An antibody Fv against a NusG-like N-terminal domain

The surface covered by this antibody Fv ran from a histidine- and serine-bearing loop, along a lysine-rich helix, to neighbouring strands and a loop near the end of the chain. It belonged to a NusG-like N-terminal domain-containing protein from Alphaproteobacteria. Every structure and binding effect described here was computed rather than measured.

Target sequence: MVVSSDTSKWYVVHCHSGFEKKVADAIMDEAKKVELEDFINEVSVPTQAVVEVRRGVRVNSEKKFFPGYVLVKMVMNDDTWHLVRDIPKVSNF

Starting Fv: VH: QVQLVQSGAEVKKPGSSVKVSCKASGYTFTDDNINWVRQAPGQGLEWMGWIDPDDGTAYYNPKFKGRVTITADKSTSTAYMELSSLRSEDTAVYYCARRDFYGGGVYWGQGTTVTVSS VL: DIVMTQSPDSLAVSLGERATINCRSSQSLGGPFAPLSLEWYQQKPGQPPKLLIYKLSNRASGVPDRFSGSGSGTDFTLTISSLQAEDVAVYYCFHLGVDTYTFGGGTKVEIK

Co-folded model of the target and the binder:
């Protein structure tokens, strides 16, 4: 018997560098295909804003890419777990 | 049939830059990343970075310390790798390669020889 | 930053005999629930590399069944069960990482 969670939580999905967007898209596409979209709420490829400030004025802004990370907000159960694990280029969950 | 055709050989002086092109055909250019790999004479393979041609996101091997810039032009289905501040140890064959998302396929360009000499 | 170490640097094997190439990673590759990120490439002089094995043990399209990959944790092996003349090449292991990608140093295979 698999213990499941009734609430959505954020999980970190590791994938091979360079496939983050494709993995994220594939998770959502597969969820729709197998009718799990109610249990997989959000998928995000994390970035970090890096801002350079000189003399109190913002002079530079860029997005830092975080390779190999995909964040998934979902209800954890057997079906959602297998959906994510079976996505191409997912290396760990 | 996937093809990656690279630009011709280059001879460069130390301190200059080189820009190698990789023209893709036989697939939708924005579907898969392009990787750059180099190989110095008699040496092993060294991964330089990848680019997602869809949005221009690139990621680099930190060993190159910001000397490498990888770009893509959707309108010509061409990826570029530029290496600046060239040194003699940058003499190598430079390859582009495309990696499939769903399968295990990896498709290579023919290689571009870059020679850095004074 | 994973280092891939191959051994031996070169290997001489008689036609029809088994060739065994080892690759060791500085950290364990993949978890118990994820596909391994190890690949093997063949490269002949003047040619680009050719993918032989992906996901540890899957042969790429058109690769003869005499090529096999195995291993776990930090230790991986490419085996050529019966060496043929066309198998003379340099072989590289490769880690398709979550951060960076890394080649091993290569193993040259020759006919004895």
């Amino acid at each position: 018997m698999v213990v499941s969670s009734d609430t959505s939580k954020w999980y970190v999905v590791h994938c091979h560098s360079g496939f983050e967007k494709k993995v994220a898209d594939a998770i959502m596409d597969e969820a729709k295909k197998v009718e799990l979209e109610d249990f997989i709420n959000e998928v995000s490829v994390p970035t970090q804003a890096v801002v350079e400030v000189r003399r109190g004025v913002r002079v530079n802004s860029e997005k830092k890419f975080f390779p190999g990370y995909v964040l998934v907000k979902m209800v954890m159960n057997d079906d959602t777990w297998h959906l994510v694990r079976d996505i191409p280029k997912v290396s760990n969950f | 049939q996937v093809q990656l055709v690279q630009s011709g050989a280059e001879v460069k002086k130390p301190g200059s830059s080189v820009k190698v092109s990789c023209k893709a055909s036989g697939y939708t250019f924005t579907d898969d990343n392009i990787n750059w790999v180099r190989q110095a004479p008699g040496q092993g393979l060294e991964w330089m970075g990848w680019i997602d041609p869809d949005d221009g996101t690139a990621y680099y091997n930190p060993k190159f310390k910001g000397r490498v810039t990888i770009t893509a032009d959707k309108s010509t289905s061409t990826a570029y790798m530029e290496l600046s501040s060239l040194r003699s140890e940058d003499t190598a064959v430079y390859y582009c390669a495309r990696r499939d998302f769903y399968g295990g396929g990896v498709y290579w360009g023919q290689g571009t020889t870059v020679t850095v000499s004074s | 930053d994973i280092v891939m170490t191959q051994s031996p640097d070169s290997l001489a094997v008689s036609l029809g005999e088994r060739a065994t190439i080892n690759c060791r990673s500085s950290q364990s590759l993949g978890g118990p629930f994820a596909p391994l990120s190890l690949e093997w490439y063949q490269q002949k002089p003047g040619q680009p590399p050719k993918l032989l094995i992906y996901k540890l043990s899957n042969r790429a399209s058109g690769v003869p069944d005499r090529f096999s990959g195995s291993g776990s944790g930090t230790d991986f092996t490419l085996t050529i069960s019966s060496l043929q003349a066309e198998d003379v090449a340099v072989y590289y292991c490769f880690h398709l990482g979550v951060d960076t990608y890394t080649f091993g140093g290569g193993t040259k295979v020759e006919i004895k």

Residues were numbered sequentially along each chain, without an antibody numbering scheme. At the start, heavy-chain CDR-H2 offered aspartates to target K21, CDR-H3 lay between the target's K22 helix and K89 loop, and light-chain CDR-L3 followed the loop around target S17. Each mutant was compared with the parent sequence, meaning the best design up to that point.

Light-chain D99→E and Y101→F, set against the parent sequence, gave the parent a large advantage in predicted binding. In CDR-L3, the backbone of D99 had hydrogen-bonded to target S17, while Y101 had rested on S17 and bonded to its backbone. Phenylalanine lacks the hydroxyl for that bond, a plausible cost, but the mutant could not be placed reliably and neither change was tested alone.

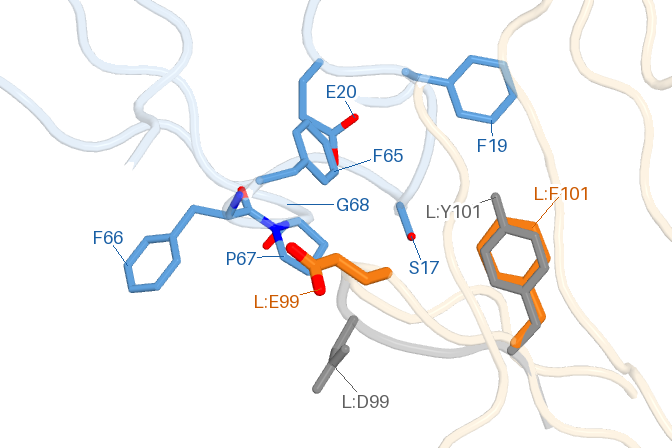
Light-chain D99→E and Y101→F laid onto the parent's pose near target S17 and P67, with old side chains gray, new ones orange and target residues blue. Dashes in these pictures mark polar contacts in a single prediction; a bond that most other predictions lack is treated as absent in the text.

With heavy-chain Y59→L and F101→D and light-chain V98→I, predicted binding went down sharply. Y59 in CDR-H2 had touched target P67, and V98 in CDR-L3 had met target C15 and G68. F101 in CDR-H3 had nestled among target F19, K22, V23, A26, P88 and K89. No dependable pose emerged, though a carboxylate would be expected to suit that largely nonpolar pocket poorly.

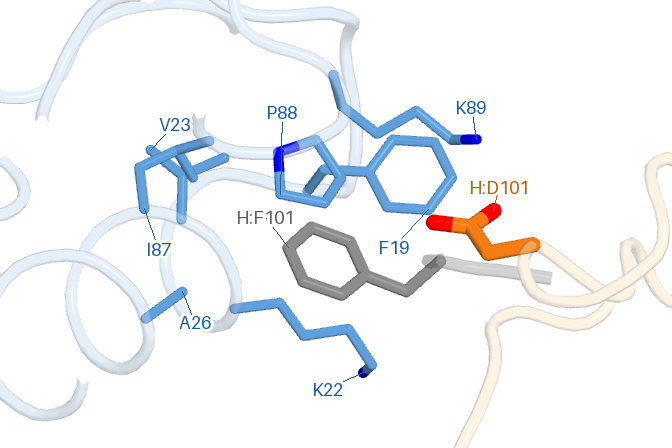
Heavy-chain F101→D laid onto the parent's pose among target F19, V23, A26 and P88.

Following heavy-chain D100→E and light-chain V98→M, predicted binding was enhanced, and both changes were carried forward. Methionine kept the backbone hydrogen bond to target G68 and traded contact with C15 for packing against H14, G68 and Y69, perhaps through its longer reach. In CDR-H3, E100 only grazed target F19 and K89, without the backbone bond D100 had made to K89. Elsewhere, heavy-chain D52 gained a salt bridge to target K22, and light-chain L96 lost its bond to target H16. The credit could not be divided.

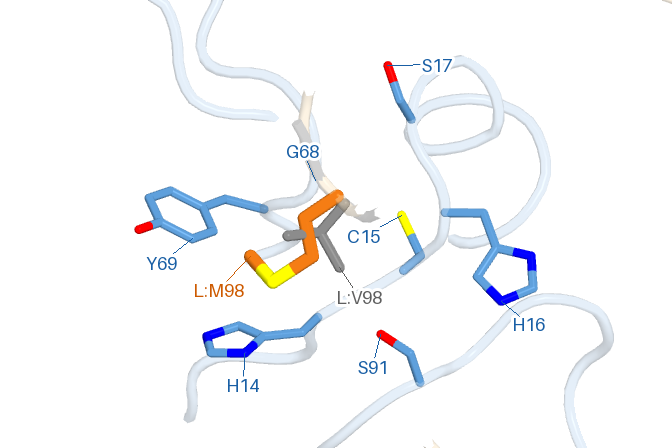
Light-chain V98→M beside target H14, C15, G68 and Y69.

Light-chain P32→D, M98→V and D99→E against the parent sequence came out as a tie in predicted binding, so the parent stayed. Position 32 in CDR-L1 made no lasting contact either way, and E99 met target S17 and P67 just as D99 had. Valine retained only its packing on target G68. Methionine's extra contacts were therefore apparently dispensable here, unless the other changes compensated.

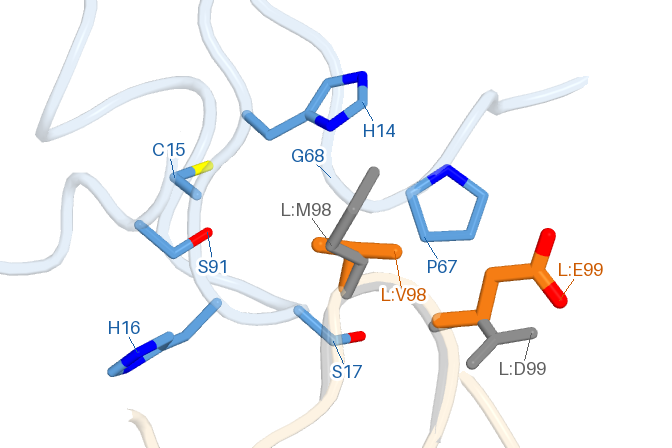
Light-chain M98→V and D99→E near target H14, S17, P67 and G68.

What heavy-chain G104→S with light-chain P32→D and F33→K did to predicted binding was to raise it, and this mutant became the parent. In CDR-L1, F33 had lain against target R85, V90 and S91. Lysine still packed on R85 and added a hydrogen bond to its backbone, as an amine can and a phenyl ring cannot. D32 now brushed R85, while position 104 in CDR-H3 remained without steady contact. The CDR-L1 pair seemed the likelier source of the gain.

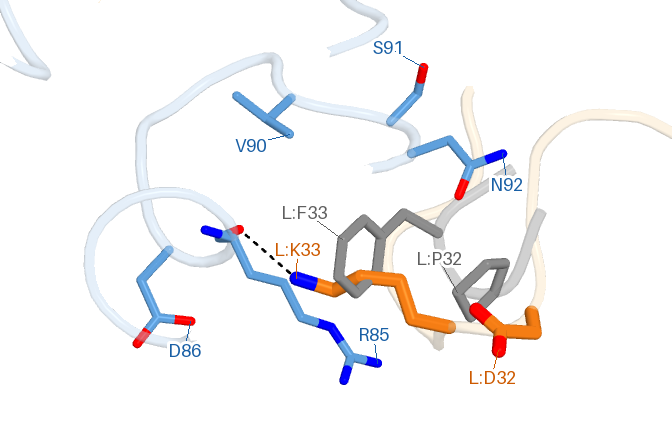
Light-chain F33→K and P32→D beside target R85, V90 and S91.

After heavy-chain N33→D and D54→G and light-chain M98→L, predicted binding was greatly reduced. N33 in CDR-H1 had hydrogen-bonded to target K22 and the G18 backbone, D54 in CDR-H2 had formed a salt bridge with target K21, and M98 had met target H14 and G68. The mutant had no trustworthy pose. Losing a hydrogen-bond donor, a charge pair or methionine's flexibility could each have contributed.

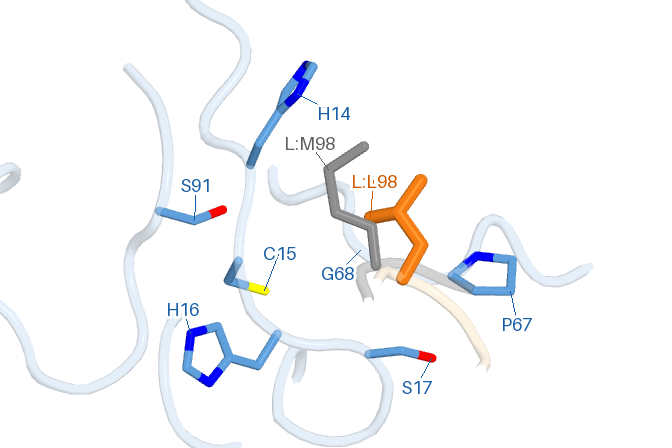
Light-chain M98→L near target H14, C15 and G68.

Heavy-chain F101→L and light-chain Y101→R, compared with the parent sequence, left the advantage in predicted binding with the parent. The Fv adopted a different pose. Heavy-chain L101 lay against target R85, away from the F19 pocket, and light-chain R101 skimmed target W81 where tyrosine had held S17. The shift suggested that one or both aromatic residues had helped fix the original orientation.

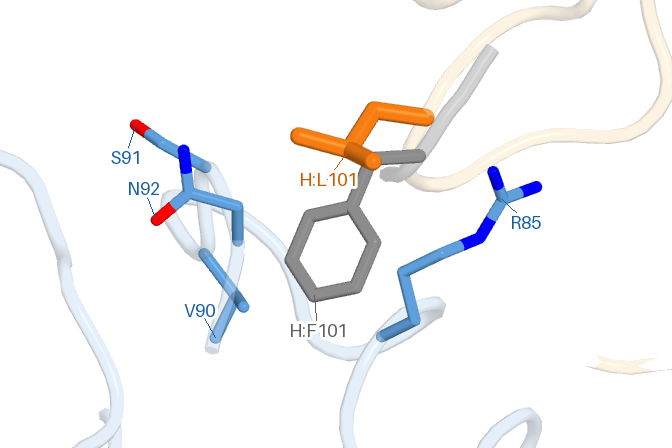
Heavy-chain F101→L near target R85, V90 and S91, with the parent laid onto the mutant's pose.

When heavy-chain T57→S was paired with heavy-chain F101→L, predicted binding went down steeply, and no pose could be assigned with confidence. T57 in CDR-H2 had only just reached target F65, whereas F101 had filled the pocket. Suspicion thus fell mainly on leucine, which is hydrophobic but shorter than phenylalanine and branched.

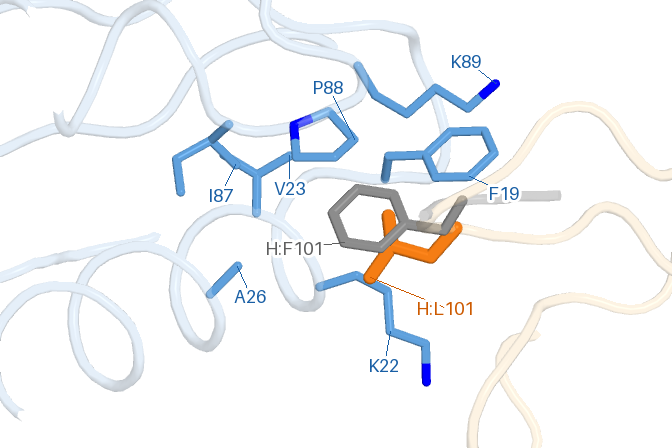
Heavy-chain F101→L among target F19, K22, V23 and P88.

Following light-chain K33→D and Y101→Q, predicted binding was much reduced. Aspartate exchanged lysine's packing and backbone bond at target R85 for a salt bridge with the same residue. Glutamine made only glancing contact with target S17, which tyrosine had both covered and hydrogen-bonded. The new charge pair evidently did not make up for what was lost.

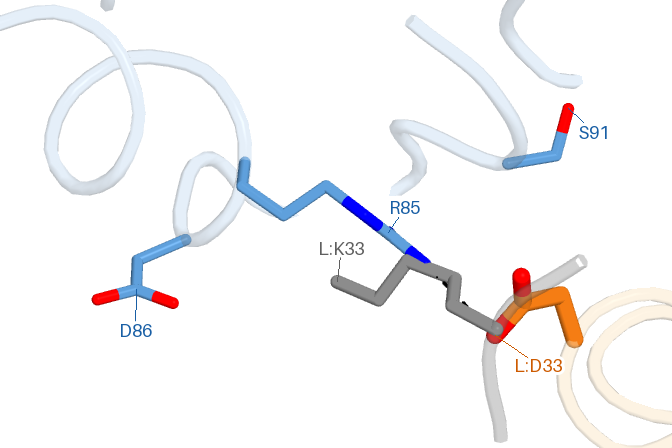
Light-chain K33→D beside target R85, D86 and S91.

Heavy-chain W50→L, E100→V and F101→M versus the parent sequence produced a tie in predicted binding and were not kept. W50 in CDR-H2 had bonded to target S17 and covered S17, G18 and F65, while leucine reached only G18. V100 made the backbone bond to target K89 that E100 made in this parent, an interaction needing no particular side chain. M101 retained the pocket contacts apart from target A26, suggesting that a long, flexible, nonpolar chain could stand in for the ring.

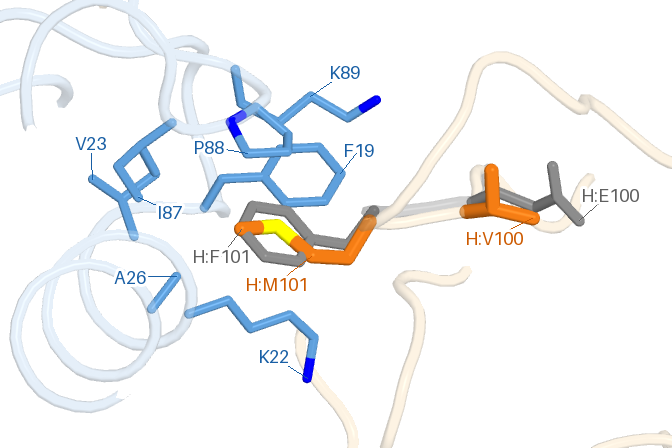
Heavy-chain F101→M and E100→V near target F19, V23, P88 and K89.

With heavy-chain W50→S and light-chain D99→E, predicted binding went up, and both changes entered the parent sequence. Serine gave up all of tryptophan's contacts, while E99 kept the backbone bond to target S17 and added packing on P67. Heavy-chain T30 gained a backbone bond to target K22, and heavy-chain N33 lost its bond to K22 but gained contact with F19. Heavy-chain Y59 left target P67, and heavy-chain D54 drew near the like-charged target D25. Removing bulk may have let the loops resettle, but similar shifts had accompanied the tie containing W50→L, so the contacts did not fully explain the gain.

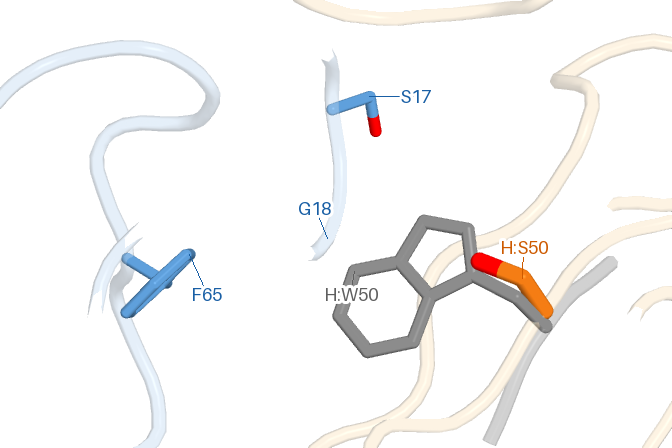
Heavy-chain W50→S near target S17, G18 and F65.

After heavy-chain D55→G and Y102→L and light-chain Y101→N, predicted binding was strongly reduced. Glycine dropped the CDR-H2 contact with target K21, and leucine in CDR-H3 scarcely reached target P88, where Y102 had rested. Asparagine lost tyrosine's hold on target H16 and S17, and light-chain S37 lost its bond to H16. Each smaller side chain gave something up, so the cost may have been shared.

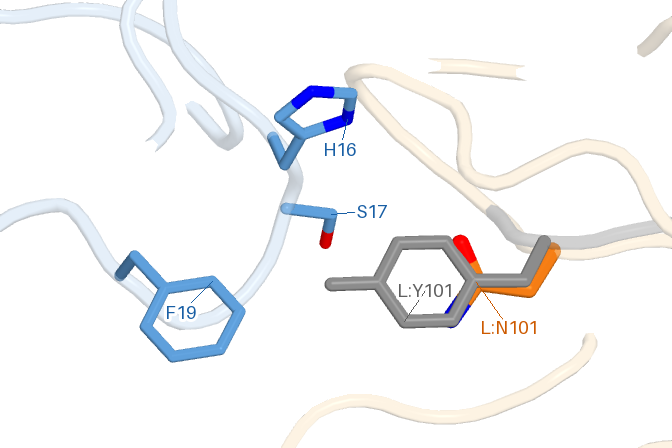
Light-chain Y101→N beside target H16, S17 and F19.

Heavy-chain F101→D with light-chain K33→E and L96→Q, weighed against the parent sequence, left the parent far ahead in predicted binding. F101 had occupied the pocket, K33 had bonded to the backbones of target R85 and V90, and L96 in CDR-L3 had leaned on target H16. The mutant's placement was uncertain. Polar groups replaced two nonpolar contacts, and glutamate could not donate lysine's hydrogen bonds, any of which might have mattered.

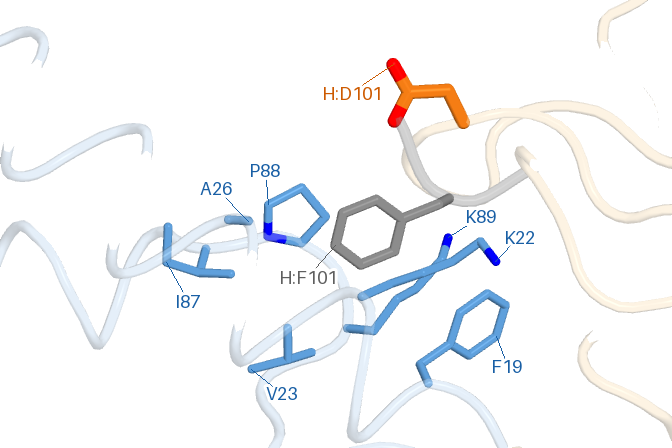
Heavy-chain F101→D laid onto the parent's pose among target F19, V23, P88 and K89.

What happened to predicted binding with light-chain D32→I and M98→L was that it went down. In this parent D32 formed a salt bridge with target R85, whereas isoleucine found no stable partner. Leucine kept target H14 and the backbone bond to G68 but no longer packed on G68 or Y69. The bond from light-chain S37 to target H16 also disappeared. Both the missing charge and the shorter reach were plausible causes.

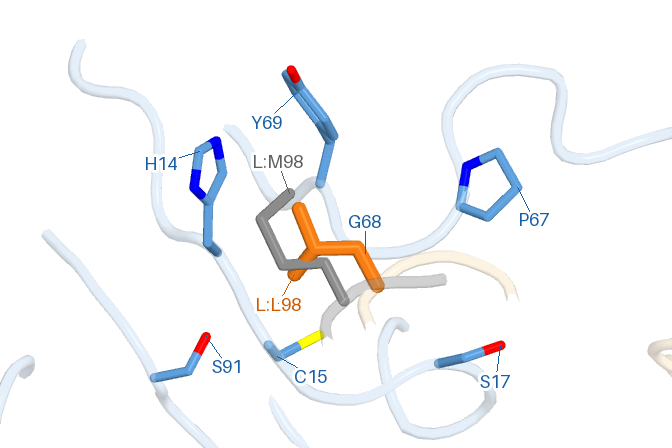
Light-chain M98→L beside target H14, G68 and Y69.

Following heavy-chain N33→D and Y102→D and light-chain M98→L, predicted binding fell a long way, with no reliable pose to inspect. N33 had met target F19 and the G18 backbone, Y102 had covered target P88, and M98 had reached target H14, G68 and Y69. Carboxylates would be expected to be poor partners for a phenyl or proline ring, although leucine might also have contributed.

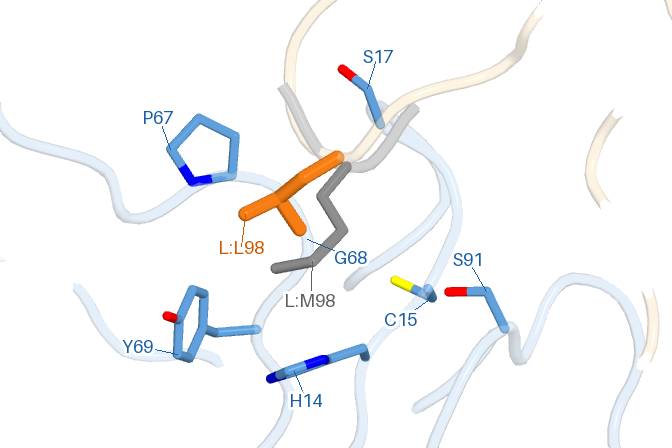
Light-chain M98→L laid onto the parent's pose near target H14, G68 and Y69.

Heavy-chain N33→S and E100→D with light-chain K33→F, against the parent sequence, gave the parent a wide lead in predicted binding. Again the pose was unresolved. Serine may have been too short to bond to target G18 as N33 had, and phenylalanine could not make lysine's bonds to target R85 and V90. E100→D seemed a less likely cause, since that position bonded to target K89 through its backbone.

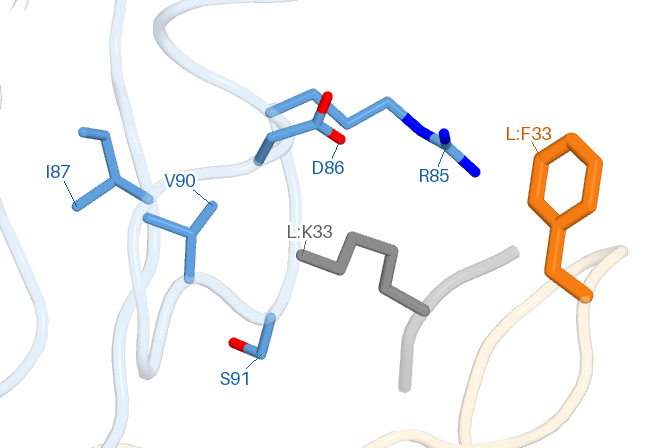
Light-chain K33→F laid onto the parent's pose near target R85, V90 and S91.

The best design overall carried heavy-chain W50→S, D100→E and G104→S and light-chain P32→D, F33→K, V98→M and D99→E. Its predicted binding was far better than that of the starting Fv, and its interface was modelled with confidence.

Final Fv: VH: QVQLVQSGAEVKKPGSSVKVSCKASGYTFTDDNINWVRQAPGQGLEWMGSIDPDDGTAYYNPKFKGRVTITADKSTSTAYMELSSLRSEDTAVYYCARREFYGSGVYWGQGTTVTVSS VL: DIVMTQSPDSLAVSLGERATINCRSSQSLGGDKAPLSLEWYQQKPGQPPKLLIYKLSNRASGVPDRFSGSGSGTDFTLTISSLQAEDVAVYYCFHLGMETYTFGGGTKVEIK

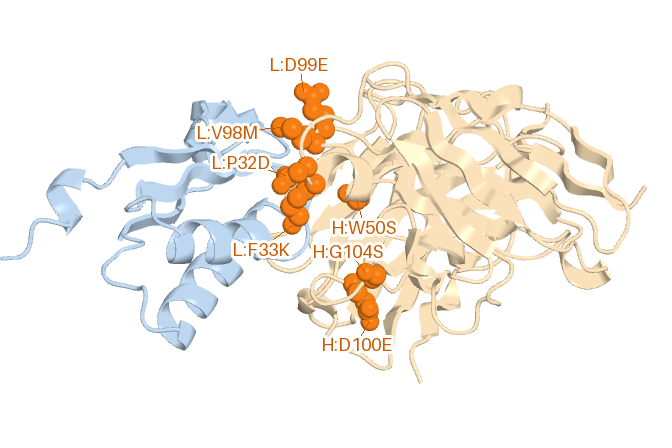
The final complex, with the target pale blue, the Fv pale orange and side chains that differ from the start shown as orange spheres.

Because changes always came in groups, the preferences of this target remained inferences. The predictions favored phenylalanine at heavy-chain 101, in the pocket around target F19, V23 and P88, with methionine tolerated. They favored tyrosine at light-chain 101 against target H16 and S17, asparagine at heavy-chain 33 for the G18 backbone, and tyrosine at heavy-chain 102 over P88. Acidic CDR-H2 residues suited target K21 and K22, while light-chain D32 and K33 suited the side chain and backbone of target R85, respectively. Methionine at light-chain 98 reached target H14 and Y69, though valine was tolerated. Heavy-chain 50 could be small, and heavy-chain 100 and light-chain 99 hydrogen-bonded through their backbones, leaving some freedom of side chain.

The predictions disfavored mutants with aspartate or leucine at heavy-chain 101, leucine at light-chain 98, an acid at light-chain 33, or any of the tested replacements for light-chain Y101 and heavy-chain N33 and Y102.